Q: The target is a DUF6673 domain-containing protein from Clostridium: MGFRFAERNIINIEIENNTFKVQYNQELLSNITAISVKAQEVSKTLKDNDAESINNACKVVYEGIDTVLGTCSSKKIFEGRDQDIMESIDVLMYIFDEINKFKNKKLSEMKNRVPQNREQKRNKQFKHNK

The starting binder is an antibody Fv: VH: EVQLVQSGAEVKKPGESLKISCKGSGYPFFLSSIGWVRQMPGKGLEWMGIIFLFRSVTRYSPSFQGQVTISADKSITTAYLQWSSLKASDTAMYYCARGSYSRGLDYWGQGTLVTVSS VL: DIVMTQTPLSSPVTLGQPASISCRSSQSLVRSSGRSALSWLQQRPGQPPRLLIYDASKRASGVPDRFSGSGAGTDFTLKISRVEAEDVGVYYCMQSLQFPYTFGGGTKVEIK

Structure prediction before any mutation:
């Protein structure tokens, strides 16, 4: 049995025949938090009959996509399509789902590698992961 | 993990109002869309409409436009399906499901059985 | 509205044998990406629907590899290579290309 380095923490996210490589690290987690806060704030000022507020919300979502996937990613994803806040948000949510799936997989792999004593186990930790 | 938990079964009489709920957890709920699907006893699935929670924009199937109201309260991560006046023909199972960019309706609630009888 | 037509209506199958379900759309479901906006849902008795296949051929997380989807455009197939007792239920195709989303009429898979 030879020595092998652990696999890199790279998430492959596929959208519209594009594959985006995302490094899973502290910077990513910080960016996700910042994007979530920004998106939540802009949703509070969004008005159905105000085209300017809708365009501003789209801009915030596009910037969020680009922050996670890399510069110009939203342009590649939405090339040839009219700007649509509903499609944009669905794409951002998909990105977050893929990141969370990777996170849960890594946590599961760590749990399986390190034996835990049942008597010392903290229920809150496992409920958080479920 | 993504979960959608619906309110419990309802037994109602024609003419009564009803509002059933769908509470989402395990993902950033305010970004999602939530669709509602009807299944009449022994029948197939019917898409009723969808709400986009980020904008609170609602789109209905033409078959259900004006028959129900879809709404949400983002502060408690909950979407709603509402009737102002139930009919016996509204007897059905009602599902909520999360809308997904590539997957259509990717996570489903457990369903709410609504029985409307005199 | 895009009409989705499923056949057969019922598919009784001997345990361990294959099952095949067809779905046809009244118009092309191809997105600009070249992928078809077609999903397959499974509804076991007494349970909510569950996503099995999306983009015509991609398995959702946790779906066994005995389930496979194929097809593009307007003609789609769901196959179960070896039917197990837990596969009993009704299977629906659904298009998500445009609103209103529409479902096929369903195919009941049952053990002979």
């Amino acid at each position: 049995m030879g020595f092998r380095f652990a696999e890199r923490n790279i998430i492959n996210i596929e959208i519209e025949n594009n594959t985006f490589k995302v490094q899973y690290n502290q910077e990513l987690l910080s960016n996700i938090t910042a994007i979530s806060v920004k998106a939540q704030e802009v949703s509070k000022t969004l008005k159905d009959n105000d085209a300017e507020s809708i365009n501003n919300a789209c801009k915030v979502v596009y910037e969020g996509i680009d922050t996670v996937l890399g510069t110009c990613s939203s342009k590649k994803i939405f090339e040839g399509r009219d700007q649509d806040i509903m499609e944009s948000i669905d794409v951002l949510m998909y990105i977050f789902d893929e990141i969370n799936k990777f996170k849960n997989k890594k946590l599961s792999e760590m749990k399986n590698r390190v034996p835990q004593n049942r008597e010392q186990k903290r229920n809150k930790q496992f409920k958080h992961n479920k | 993990e993504v979960q959608l938990v619906q309110s419990g079964a309802e037994v109602k009489k024609p003419g009564e109002s009803l509002k059933i709920s769908c509470k989402g957890s395990g993902y950033p709920f305010f970004l999602s869309s939530i669709g509602w699907v009807r299944q009449m006893p022994g029948k197939g699935l019917e898409w009723m409409g969808i709400i986009f929670l980020f904008r609170s924009v609602t789109r209905y199937s033409p078959s259900f436009q004006g028959q129900v109201t879809i709404s949400a309260d983002k502060s408690i991560t909950t979407a709603y399906l509402q009737w102002s006046s139930l009919k016996a023909s509204d007897t059905a199972m009602y599902y909520c499901a999360r809308g997904s960019y590539s997957r259509g309706l990717d996570y489903w609630g457990q369903g709410t059985l609504v029985t409307v009888s005199s | 509205d895009i009409v989705m037509t499923q056949t057969p209506l019922s598919s009784p199958v001997t345990l361990g044998q294959p099952a095949s379900i067809s779905c046809r759309s009244s118009q092309s479901l191809v997105r600009s990406s070249g992928r078809s906006a077609l999903s397959w849902l499974q509804q076991r008795p007494g349970q909510p629907p569950r996503l099995l296949i999306y983009d015509a051929s991609k398995r959702a997380s946790g779906v066994p590899d005995r389930f496979s989807g194929s097809g593009a455009g307007t003609d789609f197939t769901l196959k179960i290579s070896r039917v197990e007792a837990e596969d009993v239920g009704v299977y629906y195709c659904m298009q998500s290309l445009q609103f209103p989303y529409t479902f096929g009429g369903g195919t009941k898979v049952e053990i002979k």

Where do they meet?

A: On a mostly helical surface. Target residues Leu46, Ile85, Met86, Ile89, Met93 and Phe96 form a hydrophobic stretch, with acidic Asp90 and Asp97 alongside. Binder residues are marked HC for heavy chain or LC for light chain, and unmarked residues belong to the target. Numbering is sequential along each chain. All structures and effects on binding described here are computed predictions, not laboratory measurements.

Q: The first round puts aspartate in place of HC Phe52, which touches Met86, and valine in place of HC Phe54, which nestles among Val42, Ser43, Leu46, Ala57, Ile85 and Ile89. What happens?

A: The variant is expected to be a weaker binder, so the starting design stays. The aspartate still meets Met86, but the valine reaches only Ile89 and the binder shifts. Lost hydrophobic packing is a likely cause.

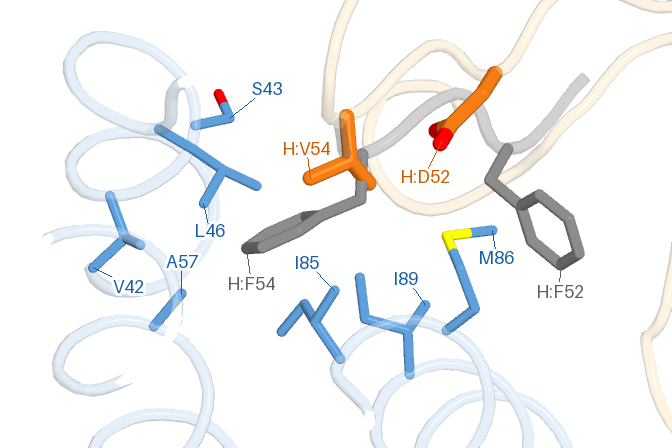
Aspartate and valine in place of HC Phe52 and HC Phe54 near Met86 and Ile89, with old side chains gray, new ones orange and target residues blue. In every panel, a dashed line is a polar contact in that particular model; the text follows the consensus of the predictions, so the two can differ.

Q: What if valine in place of HC Phe54 comes with asparagine in place of LC Ser33, which grazes Glu16?

A: This pair underperforms in silico and is dropped. The asparagine rests against Glu16, while the valine holds only Leu46 and Ile89. Valine is hydrophobic, but probably too small to fill the ring's space.

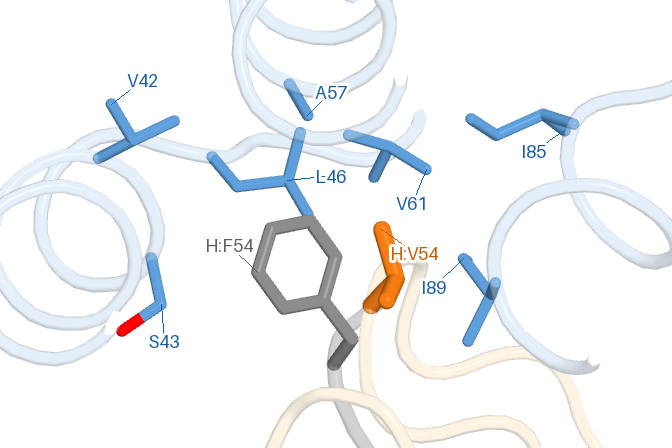
Valine in place of HC Phe54, with Val42, Leu46, Ile85 and Ile89.

Q: Next come valine in place of HC Gly99, which brushes Met93, and methionine in place of LC Ser32, just within reach of Arg81. How do they fare?

A: They are predicted to be tolerated, with no real gain, and are not kept. Neither new side chain settles against the target, which may be why the added bulk matters little.

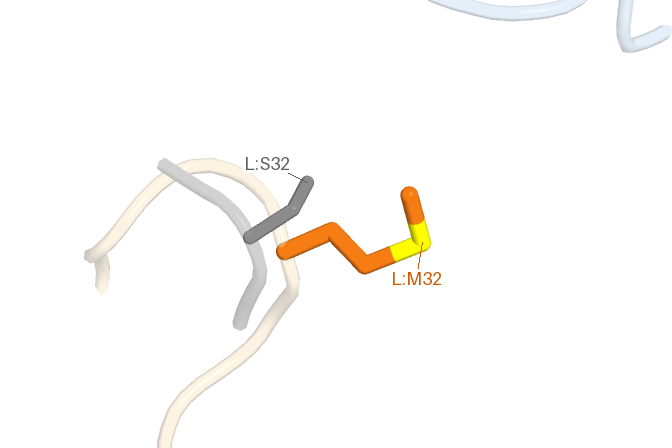
Methionine in place of LC Ser32, with the old binder laid onto the new pose.

Q: HC Arg98 lies against Met93 and forms a salt bridge with Asp97, HC Tyr101 touches Asp90, and HC Ser33 has no lasting contact. What about histidine in place of HC Arg98, aspartate in place of HC Tyr101 and leucine in place of HC Ser33?

A: The combination is predicted to be severely damaging and is discarded. The binder cannot be placed reliably, so its contacts are unknown. Histidine is shorter than arginine and mostly neutral, so it may lose the salt bridge, and the aspartate could repel Asp90.

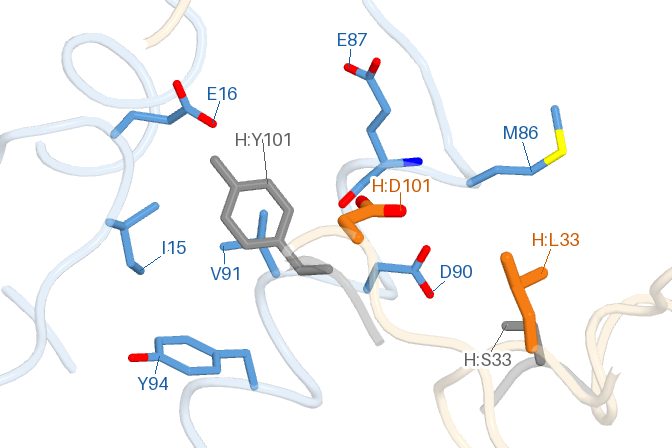
Aspartate and leucine in place of HC Tyr101 and HC Ser33, laid onto the earlier pose with Met86, Glu87 and Asp90.

Q: And serine in place of HC Arg55, which touches Ile85, valine in place of HC Arg98, and leucine in place of LC Gly34, which has no steady partner?

A: A much weaker binder is expected, and nothing carries forward. No dependable binding arrangement emerges. Valine cannot pair with Asp97, though the other mutations may contribute.

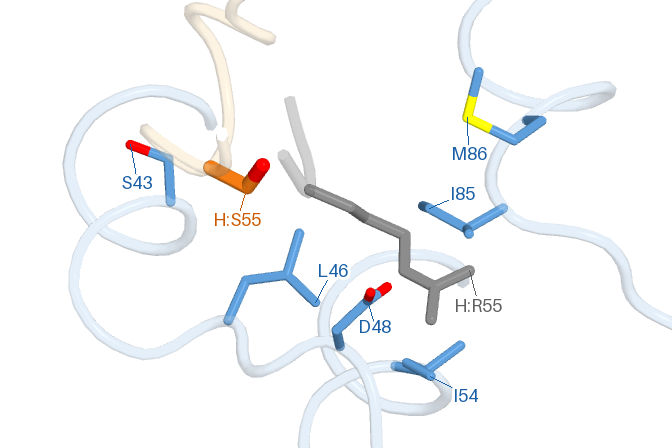
Serine in place of HC Arg55, with Asp48, Ile85 and Met86.

Q: HC Leu31 sits against Ile89, Leu92 and Phe96. What does tyrosine in its place do, together with histidine in place of HC Arg98?

A: The variant underperforms badly in silico and is set aside. Its position on the target is uncertain. Tyrosine may crowd the leucine's hydrophobic site, and Asp97 again lacks its arginine partner.

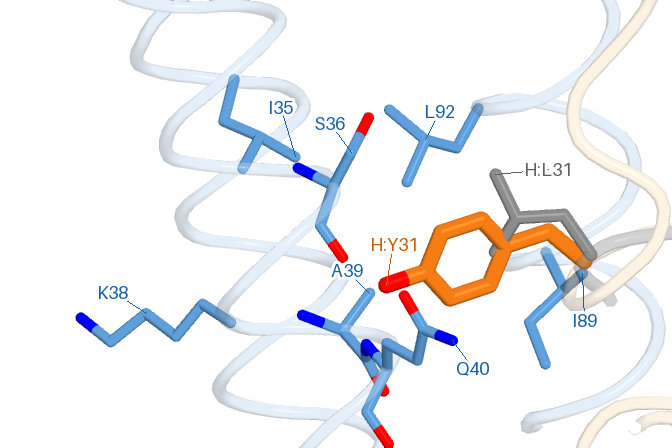
Tyrosine in place of HC Leu31, laid onto the earlier pose with Ala39, Ile89 and Leu92.

Q: How about asparagine in place of HC Phe54, glycine in place of HC Arg98, and aspartate in place of HC Ser56, which makes no regular contact?

A: These are predicted to be highly damaging together and are not kept. There is no trustworthy complex to inspect. Polar asparagine seems ill suited to the patch around Ile89, and glycine offers Asp97 no charge.

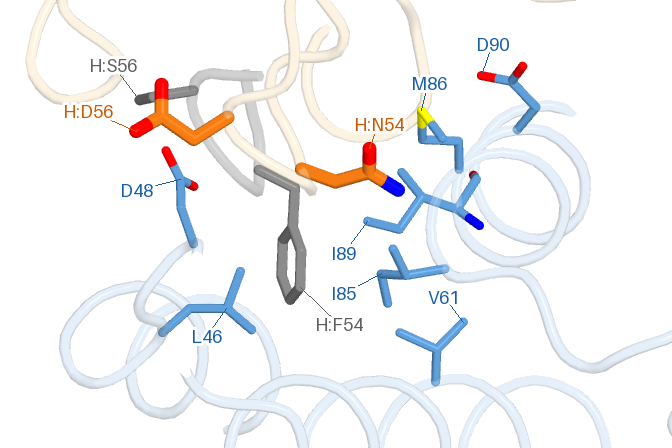
Asparagine and aspartate in place of HC Phe54 and HC Ser56, laid onto the earlier pose with Leu46, Asp48 and Ile89.

Q: Another round has tyrosine in place of HC Phe30, which lies on Ala39 and Gln40, and arginine in place of LC Ser33, near Glu16. The result?

A: Predicted binding is about unchanged, so the start remains the best design so far. Tyrosine keeps the same partners, suggesting that either ring serves. The arginine lies against Arg81, where like charges may offset the added packing.

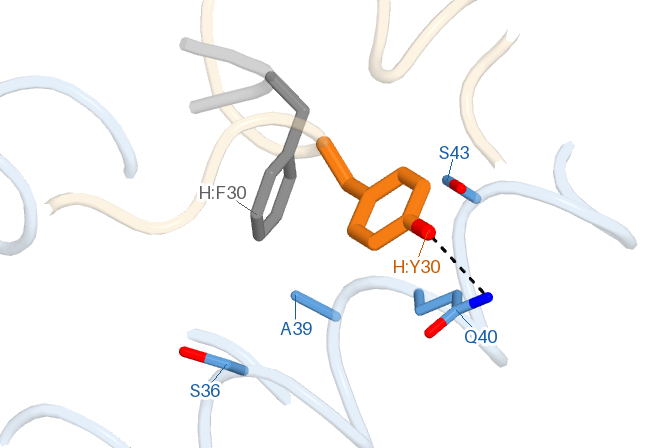
Tyrosine in place of HC Phe30, with Ser36, Ala39, Gln40 and Ser43.

Q: What follows from serine in place of HC Phe54, methionine in place of HC Arg98, and tyrosine in place of LC Arg31, which has no stable contact?

A: This is expected to be a far weaker binder and is dropped. Where it would sit is unresolved. Methionine has length without charge, and serine lacks hydrophobic bulk, so either could be responsible.

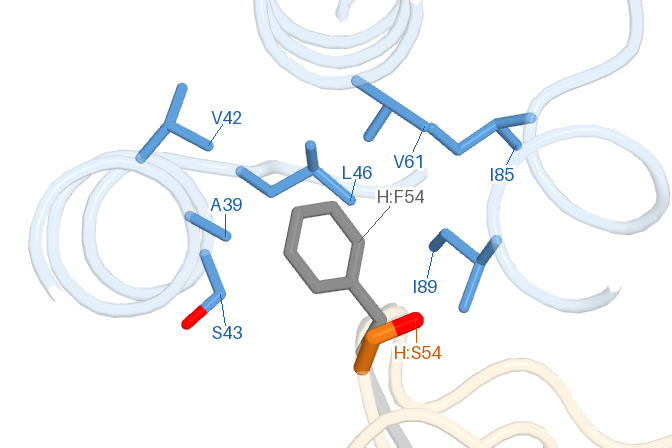
Serine in place of HC Phe54, laid onto the earlier pose with Val42, Leu46 and Ile89.

Q: HC Arg103 skims Tyr94, and LC Ser61 has no consistent contact. What about tryptophan in place of each?

A: The pair outperforms the start in silico and becomes the best design so far. HC Trp103 leans on Tyr94 and LC Trp61 on Lys101. HC Ser102 now meets Asp90 and HC Tyr101 moves its packing to Met86, though contacts with Ala57 and Ile85 are lost elsewhere. The broad rings plausibly bury more surface, but neither can be credited alone.

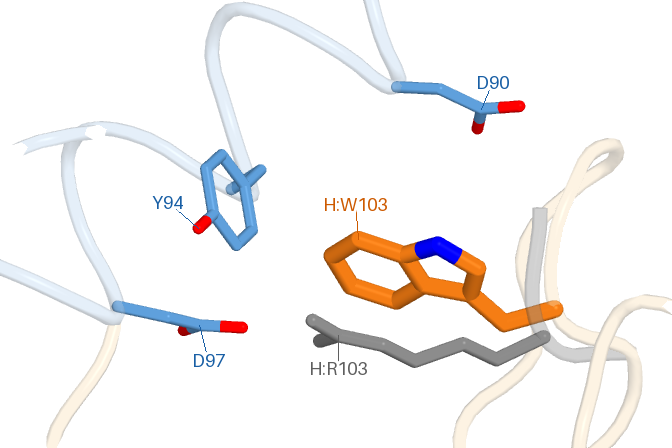
Tryptophan in place of HC Arg103, with Asp90, Tyr94 and Asp97 and the old binder laid onto the new pose.

Q: On that design come glycine in place of HC Ser32, which grazes Met93, valine in place of HC Phe54, still in its hydrophobic patch, and phenylalanine in place of HC Ser102, which hydrogen-bonds to Asp90. What then?

A: The set is predicted to be very damaging and is discarded. The phenylalanine touches Glu87, Asp90 and Val91 and keeps the backbone hydrogen bond, but loses the side-chain one. Valine reaches only Leu46 and Ile89, and HC Leu31 leaves Phe96. These losses probably outweigh the new packing.

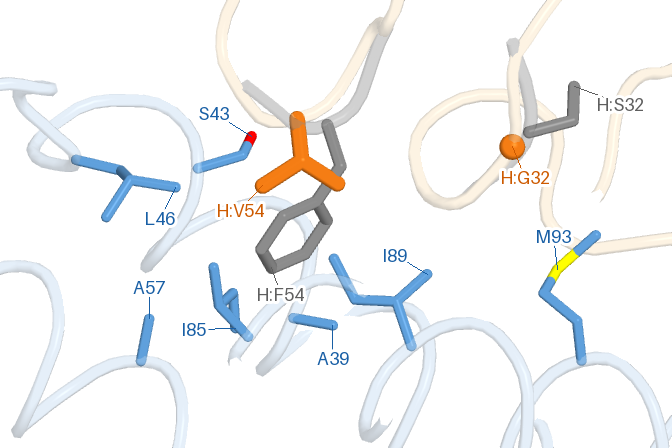
Valine and glycine in place of HC Phe54 and HC Ser32, with Leu46, Ile89 and Met93.

Q: And proline in place of HC Ser32, beside Met93, with isoleucine in place of HC Phe52, on Met86?

A: A stronger binder is expected, and both mutations carry forward. Proline presses against Met93, as HC Tyr27 and HC Pro28 now do, and isoleucine retains Met86, though HC Phe54 loses Val42. Proline may stiffen the loop in a shape that fits around Met93.

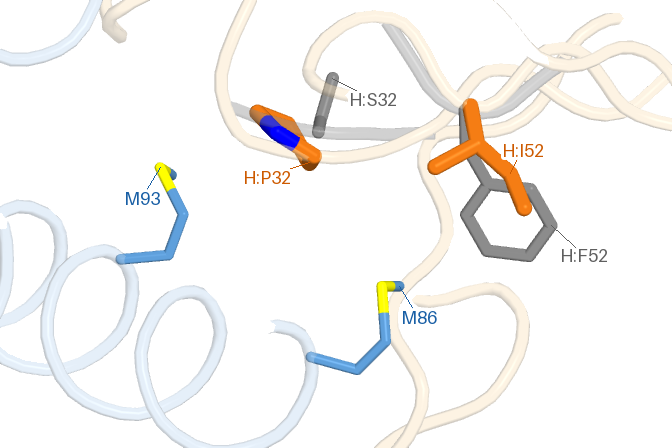
Isoleucine and proline in place of HC Phe52 and HC Ser32, with Met86 and Met93.

Q: HC Tyr101 now touches Met86 and Glu87, with a backbone hydrogen bond to Asp90. HC Asp106 sits near like-charged Asp97, and HC Ser33 still lacks a partner. What of phenylalanine in place of HC Tyr101, glutamine in place of HC Asp106 and proline in place of HC Ser33?

A: Together they are predicted to be advantageous, giving a new best design so far. Phenylalanine keeps Met86 and the backbone bond, glutamine only brushes Asp97, and proline makes no lasting contact. HC Pro28 gains Ser36 and HC Phe54 regains Ala57. Relief of charge repulsion is a plausible reason, though it is not isolated.

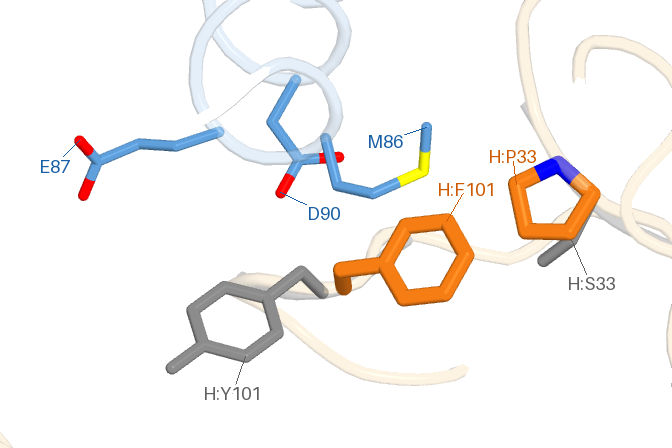
Phenylalanine and proline in place of HC Tyr101 and HC Ser33, with Met86, Glu87 and Asp90.

Q: What about phenylalanine in place of HC Arg98, still bridged to Asp97, and glutamine in place of LC Ser33, now grazing Arg81?

A: In silico this underperforms by a wide margin and is not kept. No reliable placement emerges. An uncharged ring presumably cannot stand in for the salt bridge.

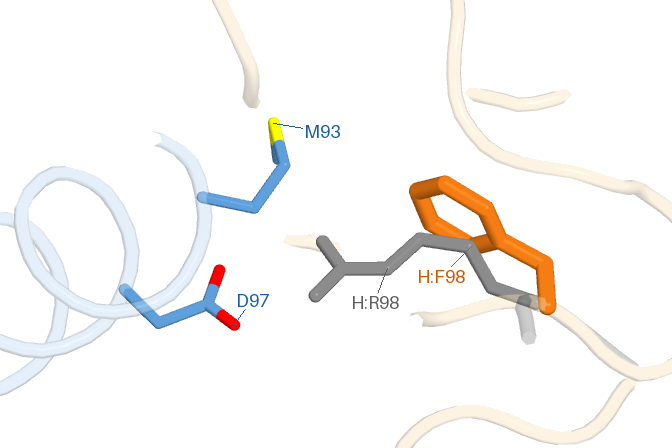
Phenylalanine in place of HC Arg98, laid onto the earlier pose with Met93 and Asp97.

Q: And tryptophan in place of HC Pro32, on Met93, with tyrosine in place of HC Arg98, the partner of Asp97?

A: The variant is expected to be a much weaker binder and is dropped. Tryptophan reaches Met93 and Asp97, but tyrosine merely skims Met93 and the salt bridge is gone. The binder shifts, losing the backbone hydrogen bonds from HC Phe101 and HC Ser102 to Asp90. New contacts with Phe96 and Lys105 apparently cannot compensate.

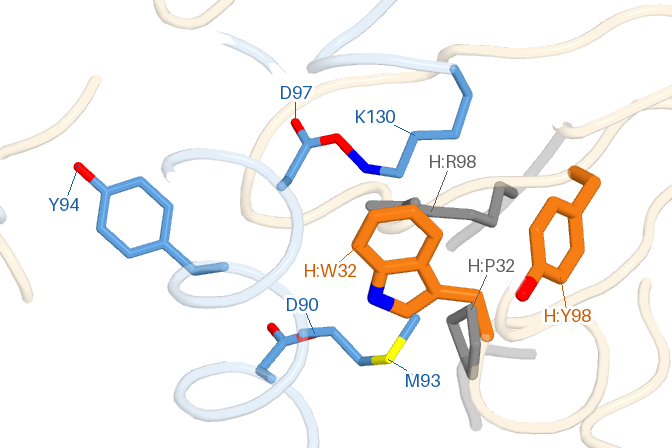
Tryptophan and tyrosine in place of HC Pro32 and HC Arg98, with Asp90, Met93 and Asp97.

Q: Which design is best overall?

A: The one carrying HC Pro32, HC Pro33, HC Ile52, HC Phe101, HC Trp103, HC Gln106 and LC Trp61. It far outperforms the start in silico, and its interface is confidently predicted. Its sequence is: VH: EVQLVQSGAEVKKPGESLKISCKGSGYPFFLPPIGWVRQMPGKGLEWMGIIILFRSVTRYSPSFQGQVTISADKSITTAYLQWSSLKASDTAMYYCARGSFSWGLQYWGQGTLVTVSS VL: DIVMTQTPLSSPVTLGQPASISCRSSQSLVRSSGRSALSWLQQRPGQPPRLLIYDASKRAWGVPDRFSGSGAGTDFTLKISRVEAEDVGVYYCMQSLQFPYTFGGGTKVEIK

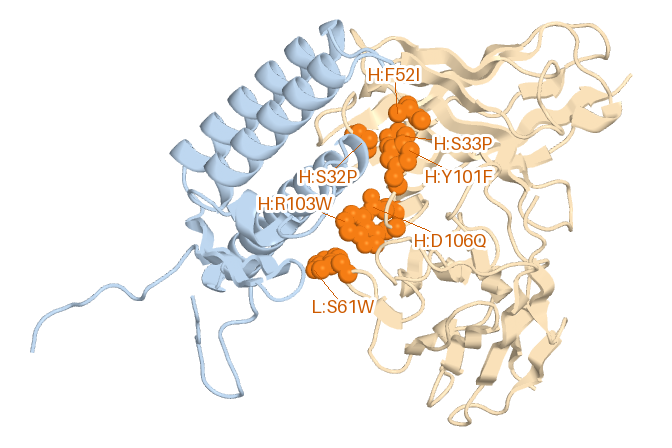
The whole final complex, with the target pale blue, the binder pale orange and side chains that differ from the start as orange spheres.

Q: So what does this target want from a binder?

A: The predictions favor arginine at HC 98 to pair with Asp97, and a large hydrophobic ring at HC 54 against Leu46, Ile85 and Ile89. Every variant replacing either fares worse, although always alongside other mutations.

They also favor compact nonpolar residues around Met93, such as HC Pro28, HC Leu31 and HC Pro32, and hydrophobic ones at HC 52 and HC 101 against Met86. Asp90 takes hydrogen bonds from HC Ser100, HC Ser102 and the loop's backbone. Tryptophans at HC 103 and LC 61 are favored as a pair, covering Tyr94 and Lys101.

The things to avoid appear to be small or polar residues at HC 54, loss of the charge at HC 98, acidic side chains facing Asp90 or Asp97, and added bulk that costs hydrogen bonds to Asp90.